# Binder design against an acyl carrier protein

The target is acyl carrier protein from Cystobacterineae: MENATAAAKAIQVVNETLINEFELEPATVVPEARMREDLGLDSLDAVDLVVALEKALKVQIPETVAREMRTVGDVHQYIVKAAAERGQ

The starting minibinder: SDDRRARREEVEKEFRLLLYFALDYLREVEDLLDDDEVRELREKLRDFRREYRRFLRNDRRLDDDRDRFRARMREFEELLDRYKRRHREERR

Predicted complex (target, then binder):
Amino acid sequence: MENATAAAKAIQVVNETLINEFELEPATVVPEARMREDLGLDSLDAVDLVVALEKALKVQIPETVAREMRTVGDVHQYIVKAAAERGQ
Amino acid sequence: SDDRRARREEVEKEFRLLLYFALDYLREVEDLLDDDEVRELREKLRDFRREYRRFLRNDRRLDDDRDRFRARMREFEELLDRYKRRHREERR
Repeated sequence: MENATAAAKAIQVVNETLINEFELEPATVVPEARMREDLGLDSLDAVDLVVALEKALKVQIPETVAREMRTVGDVHQYIVKAAAERGQ
Repeated sequence: SDDRRARREEVEKEFRLLLYFALDYLREVEDLLDDDEVRELREKLRDFRREYRRFLRNDRRLDDDRDRFRARMREFEELLDRYKRRHREERR
């Protein structure tokens, strides 16, 4: 299914962006990881992540959605949803 | 032009998110800080909001204004972290 493959690629891009942009240990980038408390990302890092993901995935992340992204899994859920909508 | 309008909108989104994340973080940790520290940090965020309205009036200086605003927010984050570390050490 093309949609499942696109979702998997989007998730991989999210994880690679986190690892590369912020020099994180790959093992710490798990869905339950909290951006600030577990990964040490501050407010500037959070904004930089949003911008980097929008560029890498050619998507817009609405401000209201970005405000609610507390964990890596929150990002995965939105990006998978956005990829599925593009497939329509 | 459309490029300048799109860039201004992008920078404005960044500023609003920065203010939101910083305020949200302060609300999350304010119970760990002294009342004076919280008051100081909240006043810095109010100053940022006022400066935000001033900085984005001129598209020709948009990148410089963005960099200046981010530098001030970095100082806020560093100050908040210093206050948090001080109290963690005192609890030992």

Every structure and binding outcome here comes from computation, not measurement.

## Glu14Phe + Arg16Val + Glu28Val + Arg70Tyr

Q: In the starting binder, our first reference, Glu14 touches the target's Val47 and Val51, and Glu28 lies near its Glu37. Arg16 and Arg70 form salt bridges with target Glu63 and Asp48. Do these mutations strengthen predicted binding?

A: No, it gets much weaker, with no reliable pose. Removing both salt bridges may contribute.

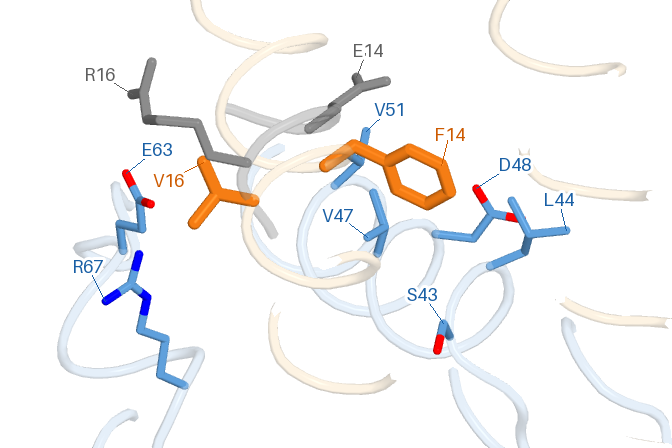
Arg16Val and Glu14Phe overlaid on the earlier pose near target Val47, Val51 and Glu63, with old side chains gray, new ones orange and target residues blue. Each close-up shows one of several predicted models, with close polar atoms joined by dashes; the text counts only contacts that most of the models share.

## Phe15Met + Tyr20Leu + Phe21Pro + Glu77Asp

Q: Binder Phe15 has no steady contact. Tyr20 touches target Arg67, Phe21 rests on target Ser43, Ala46, Val47 and Ala66, and Glu77 bonds with target Arg36 and Ser43. Is predicted binding weaker or stronger?

A: Much weaker, and the pose is uncertain. Proline is a suspect, since it removes the aromatic ring and tends to disrupt helices.

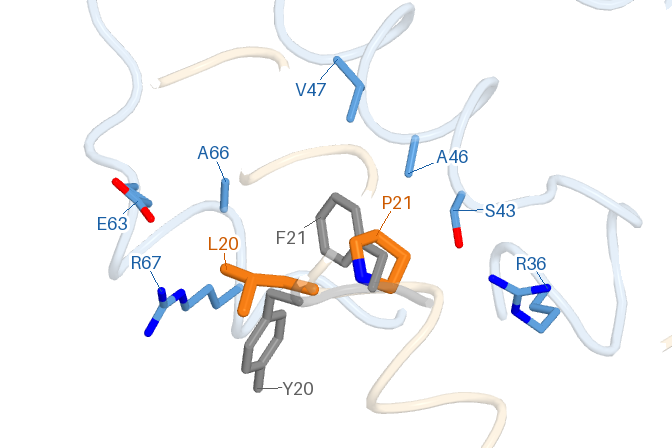
Phe21Pro and Tyr20Leu overlaid on the earlier pose near target Ala46, Val47 and Arg67.

## Glu14Phe + Leu17Trp + Tyr25Asp + Glu28Asn

Q: Along the binder's first helix, Glu14 touches the target's valines, Leu17 its Glu63 and Ala66, and Tyr25 its Arg36, while Glu28 neighbors its Glu37. How is predicted binding affected?

A: Very negatively, with no dependable placement. The two bulky rings may crowd the interface.

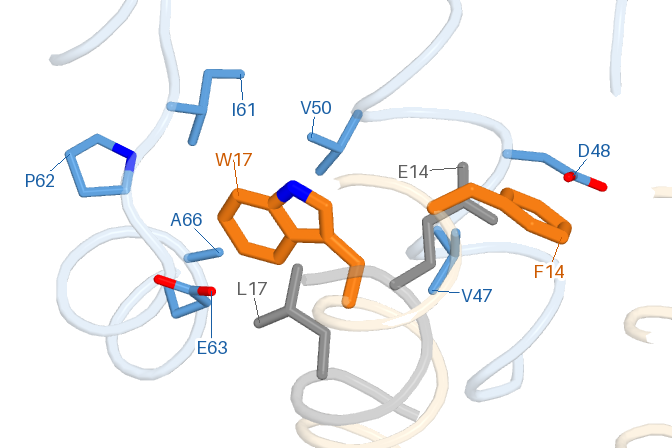
Leu17Trp and Glu14Phe near target Val47, Val50, Glu63 and Ala66.

## Arg16Glu + Phe21Tyr + Glu28Tyr + Glu77Phe

Q: Binder Arg16 and Glu77 pair with target Glu63 and Arg36, Phe21 covers the patch around target Ala46, and Glu28 sits near target Glu37. Does this variant tighten the modelled hold?

A: No, it loosens greatly, leaving no convincing pose. Glu16 would face a like charge, and Phe77 cannot form a salt bridge.

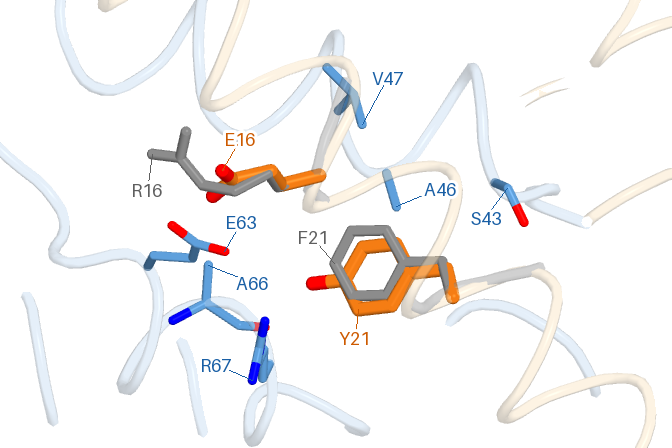
Phe21Tyr and Arg16Glu overlaid on the earlier pose near target Ala46, Val47 and Glu63.

## Lys13Arg + Arg53Glu + Leu62Ser + Arg72Lys

Q: Only binder Lys13 steadily contacts the target, pairing with its Glu54, hydrogen-bonding to its Ile61 backbone and touching its Glu63. Weaker or stronger, by prediction?

A: Stronger, and this variant becomes the reference. Arg13 keeps those contacts, although binder Glu14 leaves target Val51 and Leu17 leaves target Ala66. Arginine's broad charged tip may suit this acidic site, but no single mutation can be credited.

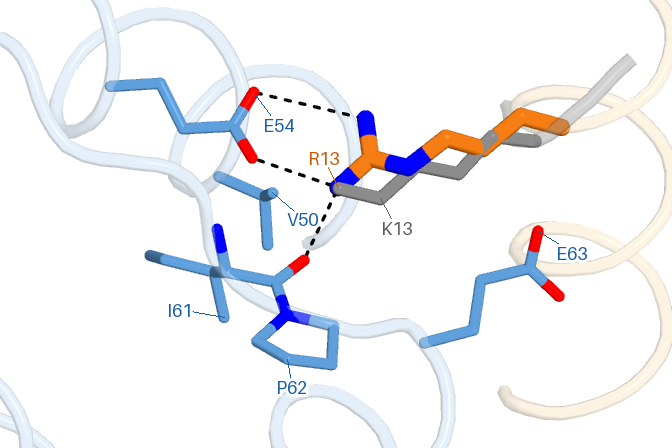
Lys13Arg near target Glu54, Ile61 and Glu63.

## Tyr20Leu

Q: Binder Tyr20 lies against target Arg67. What does leucine do to predicted binding?

A: Very little, so the reference stays. Leu20 still touches Arg67, suggesting that a smaller nonpolar group can serve here. Binder Arg27 also comes near that like-charged target residue.

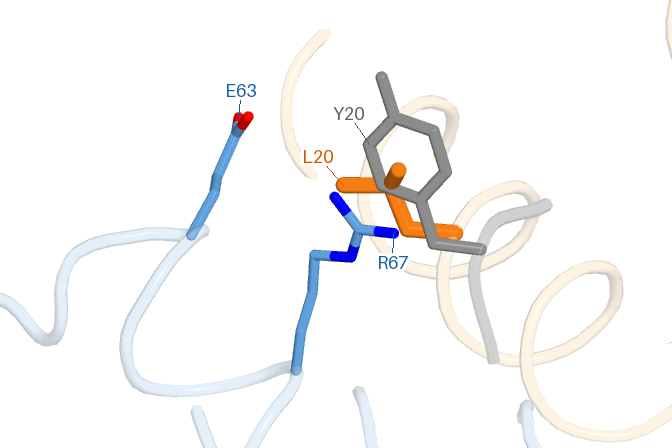
Tyr20Leu near target Glu63 and Arg67.

## Val11Ile

Q: Val11, in the binder's first helix, has no lasting target contact. Does isoleucine strengthen predicted binding?

A: Yes, and this becomes the reference. Ile11 also stays off the target, so contacts don't explain the gain. It might steady the binder's own fold.

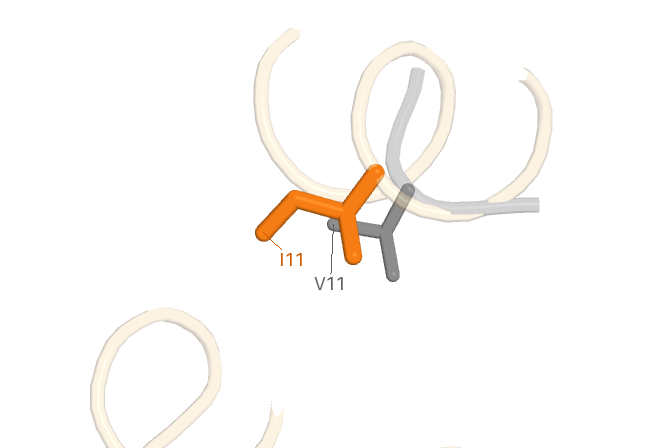
Val11Ile, with no target residue close enough to draw.

## Glu14Arg

Q: Binder Glu14 rests against target Val47. Is modelled binding weaker or stronger with arginine?

A: Much weaker. Arg14 gains a salt bridge with target Asp48, but the pose shifts and binder Leu18 loses target Ser43 and Leu44. The new charge pair seems to cost more in packing than it returns.

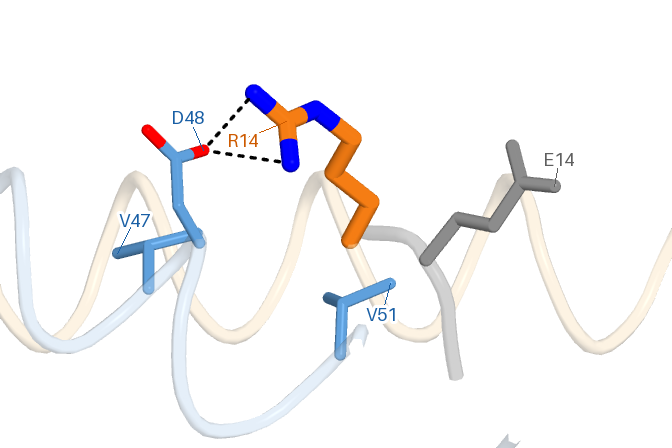
Glu14Arg near target Val47, Asp48 and Val51, with the old binder overlaid on the new pose.

## Asp31Gly

Q: Binder Asp31 sits in the first helix without a steady target contact. How does glycine affect predicted binding?

A: It doesn't, really, and the reference stays. Gly31 makes no contact either, and its flexibility seems tolerated here.

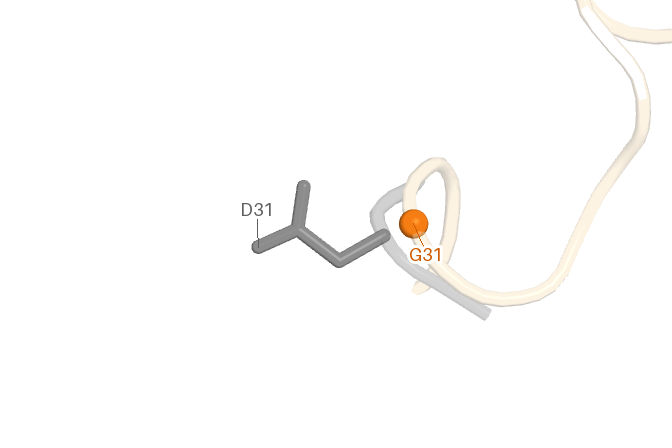
Asp31Gly, with no target residue within drawing range.

## Glu10Phe + Arg16Met + Tyr25Leu + Glu77Ala

Q: Binder Glu10 grazes target Val51, Arg16 pairs with target Glu63, and Tyr25 and Glu77 both engage target Arg36. Do these nonpolar replacements strengthen the predicted hold?

A: No, it weakens sharply, with no trustworthy pose. They cannot supply the salt bridges or Glu77's hydrogen bonds to target Ser43, which probably matters.

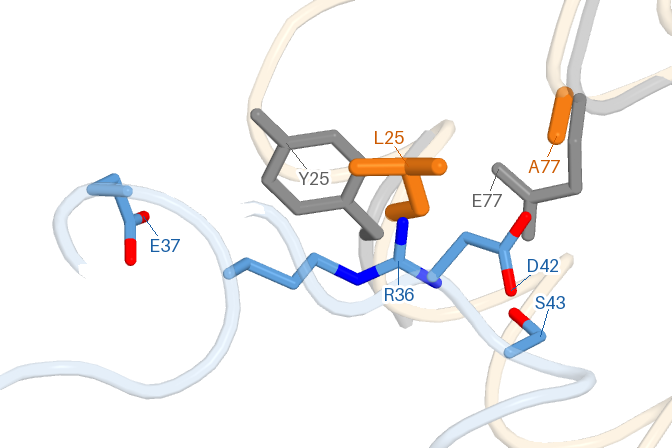
Glu77Ala and Tyr25Leu overlaid on the earlier pose near target Arg36, Asp42 and Ser43.

## Leu18Ala + Tyr20Leu + Phe21Pro + Glu77Asp

Q: Binder Leu18 covers target Ser43, Leu44 and Val47, alongside Phe21. Tyr20 touches target Arg67, and Glu77 bonds with target Arg36 and Ser43. Is predicted binding weaker or stronger?

A: Much weaker. Asp77 keeps its bonds and Leu20 its contact, but Ala18 only brushes the target and Pro21 touches target Arg67 instead of the nonpolar patch. Lost hydrophobic packing is the likely cause.

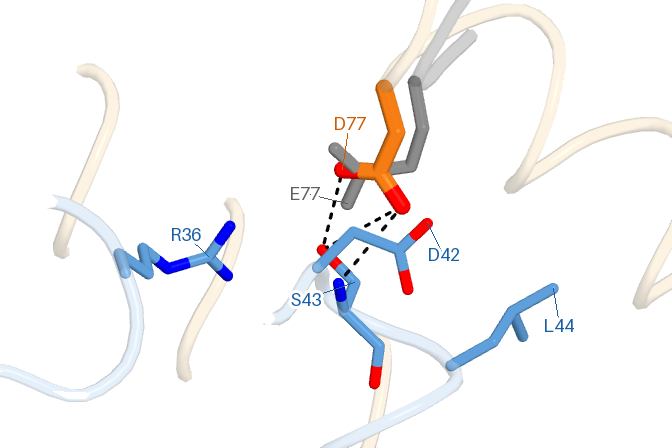
Glu77Asp near target Arg36, Asp42, Ser43 and Leu44.

## Arg13Lys + Arg16Ile + Glu43Arg + Arg54Asp

Q: Binder Arg13 and Arg16 pair with target Glu54 and Glu63, while binder Glu43 and Arg54 have no steady contacts. How is computed binding affected?

A: Very negatively. Lys13 keeps its salt bridge, but Ile16 hardly reaches Glu63. The pose shifts, and binder Asp24 loses target Arg70. The lost charge pairs may be responsible, though the distant mutations could contribute.

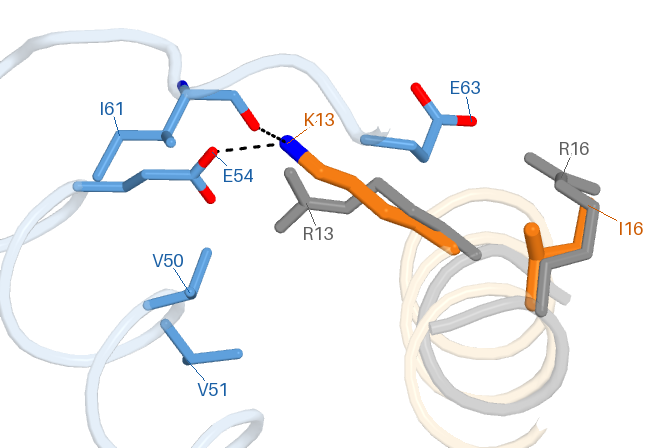
Arg13Lys and Arg16Ile near target Glu54, Ile61 and Glu63.

## Glu12Ala + Arg16Leu + Glu28Asp + Asp67Ala

Q: Binder Arg16 pairs with target Glu63, and Glu28 now pairs with target Arg70 while near target Glu37. Glu12 and Asp67 lack steady contacts. Does this variant strengthen predicted binding?

A: No, it gets weaker. Asp28 keeps its salt bridge and escapes Glu37, but Leu16 only skims Glu63, and binder Asp24 trades target Arg70 for Arg67. Losing Arg16's charge is again a plausible cause.

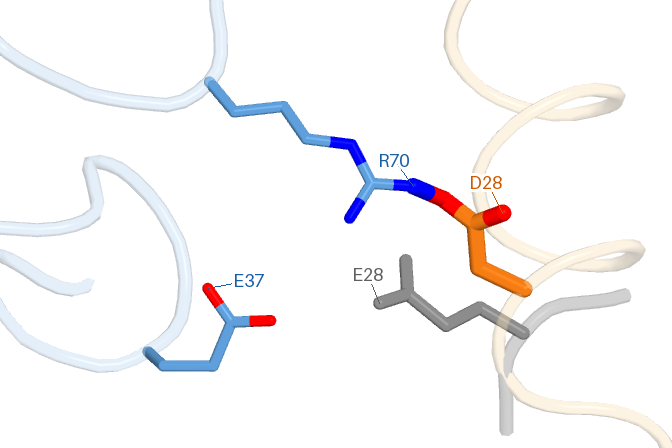
Glu28Asp near target Glu37 and Arg70.

## Asp47Arg

Q: Asp47, in the binder's second helix, makes no steady target contact. Weaker or stronger, by prediction, with its charge reversed?

A: Much weaker. Arg47 also stays clear of the target, so the contacts offer no explanation.

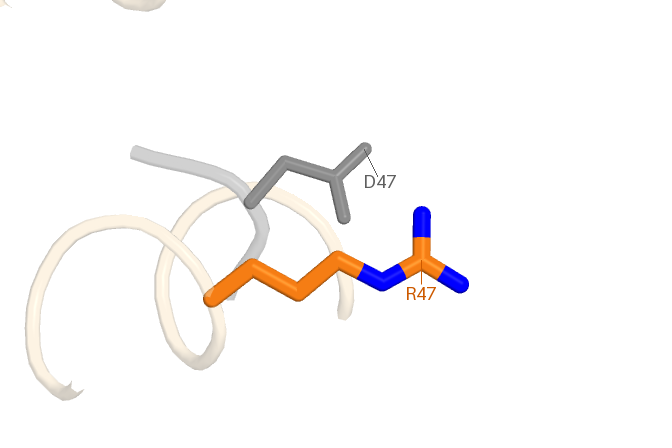
Asp47Arg, with no target residue near enough to show.

## Arg70Asn

Q: Arg70, in the binder's third helix, lies against target Leu44 and pairs with target Asp48. How does asparagine affect predicted binding?

A: Negatively. Asn70 still touches Leu44 but loses the salt bridge, so this lone mutation suggests that the positive charge matters.

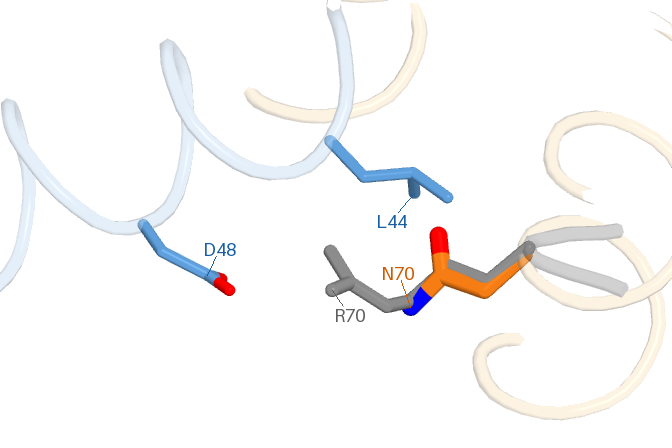
Arg70Asn near target Leu44 and Asp48.

## Arg85Ala

Q: Binder Arg85 lies late in the third helix, without a lasting target contact. Does alanine strengthen predicted binding?

A: No, it stays roughly where it was, and the reference is kept. Ala85 makes no contact either and probably preserves the helix.

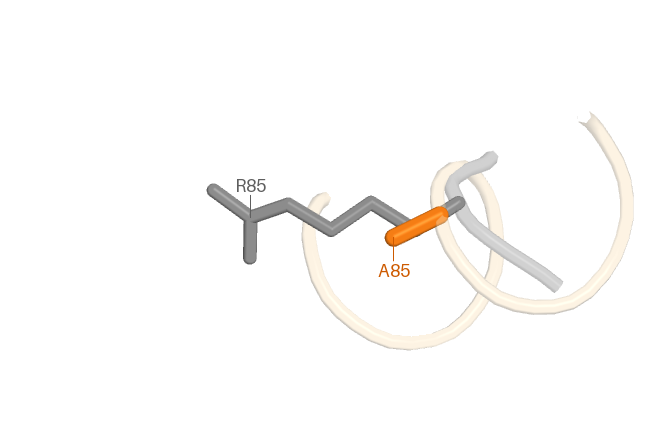
Arg85Ala, with no target residue close enough to draw.

## Arg13Asn + Tyr20Leu + Ala22Leu + Arg74Met

Q: Binder Arg13 pairs with target Glu54, Tyr20 touches target Arg67, Ala22's backbone hydrogen-bonds to target Ser43, and Arg74 rests on target Leu44. Is expected binding weaker or stronger?

A: Much weaker, with no reliable pose. Asn13 lacks the charge for a salt bridge, and Leu22 may crowd Ser43, but neither change is tested alone.

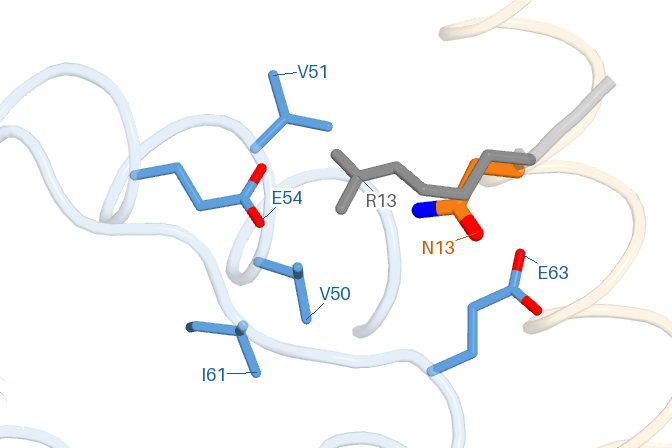
Arg13Asn overlaid on the earlier pose near target Glu54, Ile61 and Glu63.

## Tyr20Leu with Ile11 present

Q: Binder Tyr20 still touches target Arg67, but the reference now carries Ile11. How does leucine affect predicted binding this time?

A: Negatively. Leu20 only grazes target Glu63 and Arg67, binder Arg13 slips off Glu63, and Asp24 swaps target Arg70 for Arg67. Since this mutation was neutral earlier, leucine's fit seems to depend on the rest of the binder.

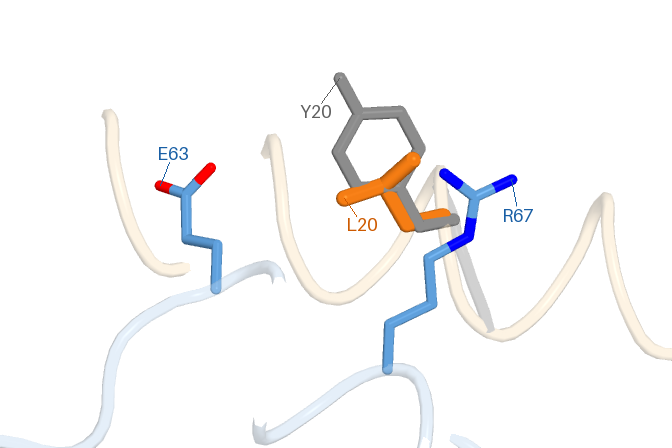
Tyr20Leu beside target Glu63 and Arg67.

## What the target wants

The best design carries Val11Ile + Lys13Arg + Arg53Glu + Leu62Ser + Arg72Lys. It has a confidently modelled interface and is predicted to bind far better than the start.

Its sequence: SDDRRARREEIEREFRLLLYFALDYLREVEDLLDDDEVRELREKLRDFRREYERFLRNDRRSDDDRDRFRAKMREFEELLDRYKRRHREERR

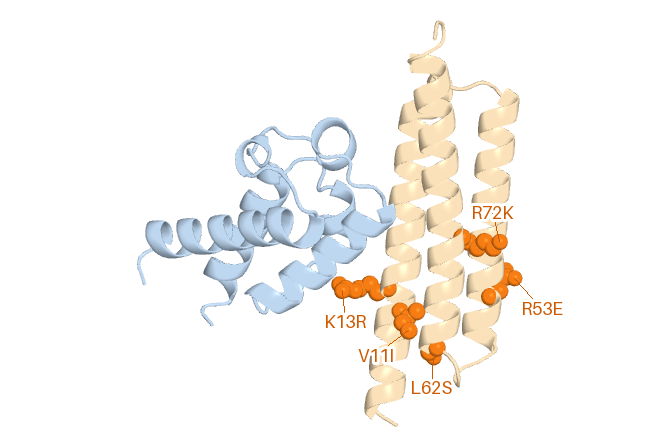
The final complex, with the target pale blue, the binder pale orange and side chains that differ from the start as orange spheres.

The predictions favor a nonpolar center, with binder Leu18 and Phe21 covering target Ser43, Leu44, Ala46, Val47 and Ala66, and Met73 and Arg74 also resting on Leu44. Binder Tyr20 and Tyr25 lie against target Arg67 and Arg36, with tyrosine safer than leucine at 20.

Around that center, they favor complementary charges. Binder arginines at 13, 16 and 70 meet target Glu54, Glu63 and Asp48. Binder acids at 24 and 28 meet target Arg70, and Glu77 engages target Arg36 and Ser43. Of these pairs, only binder Arg70's is probed by mutating that residue alone. Away from the interface, isoleucine is preferred to valine at binder position 11.

The predictions argue against arginine at binder positions 14 and 47 and, less directly, against proline at 21, shrinking Leu18 or removing the positive charge at 13 or 16. A new salt bridge appears to be a poor trade when it displaces the central packing.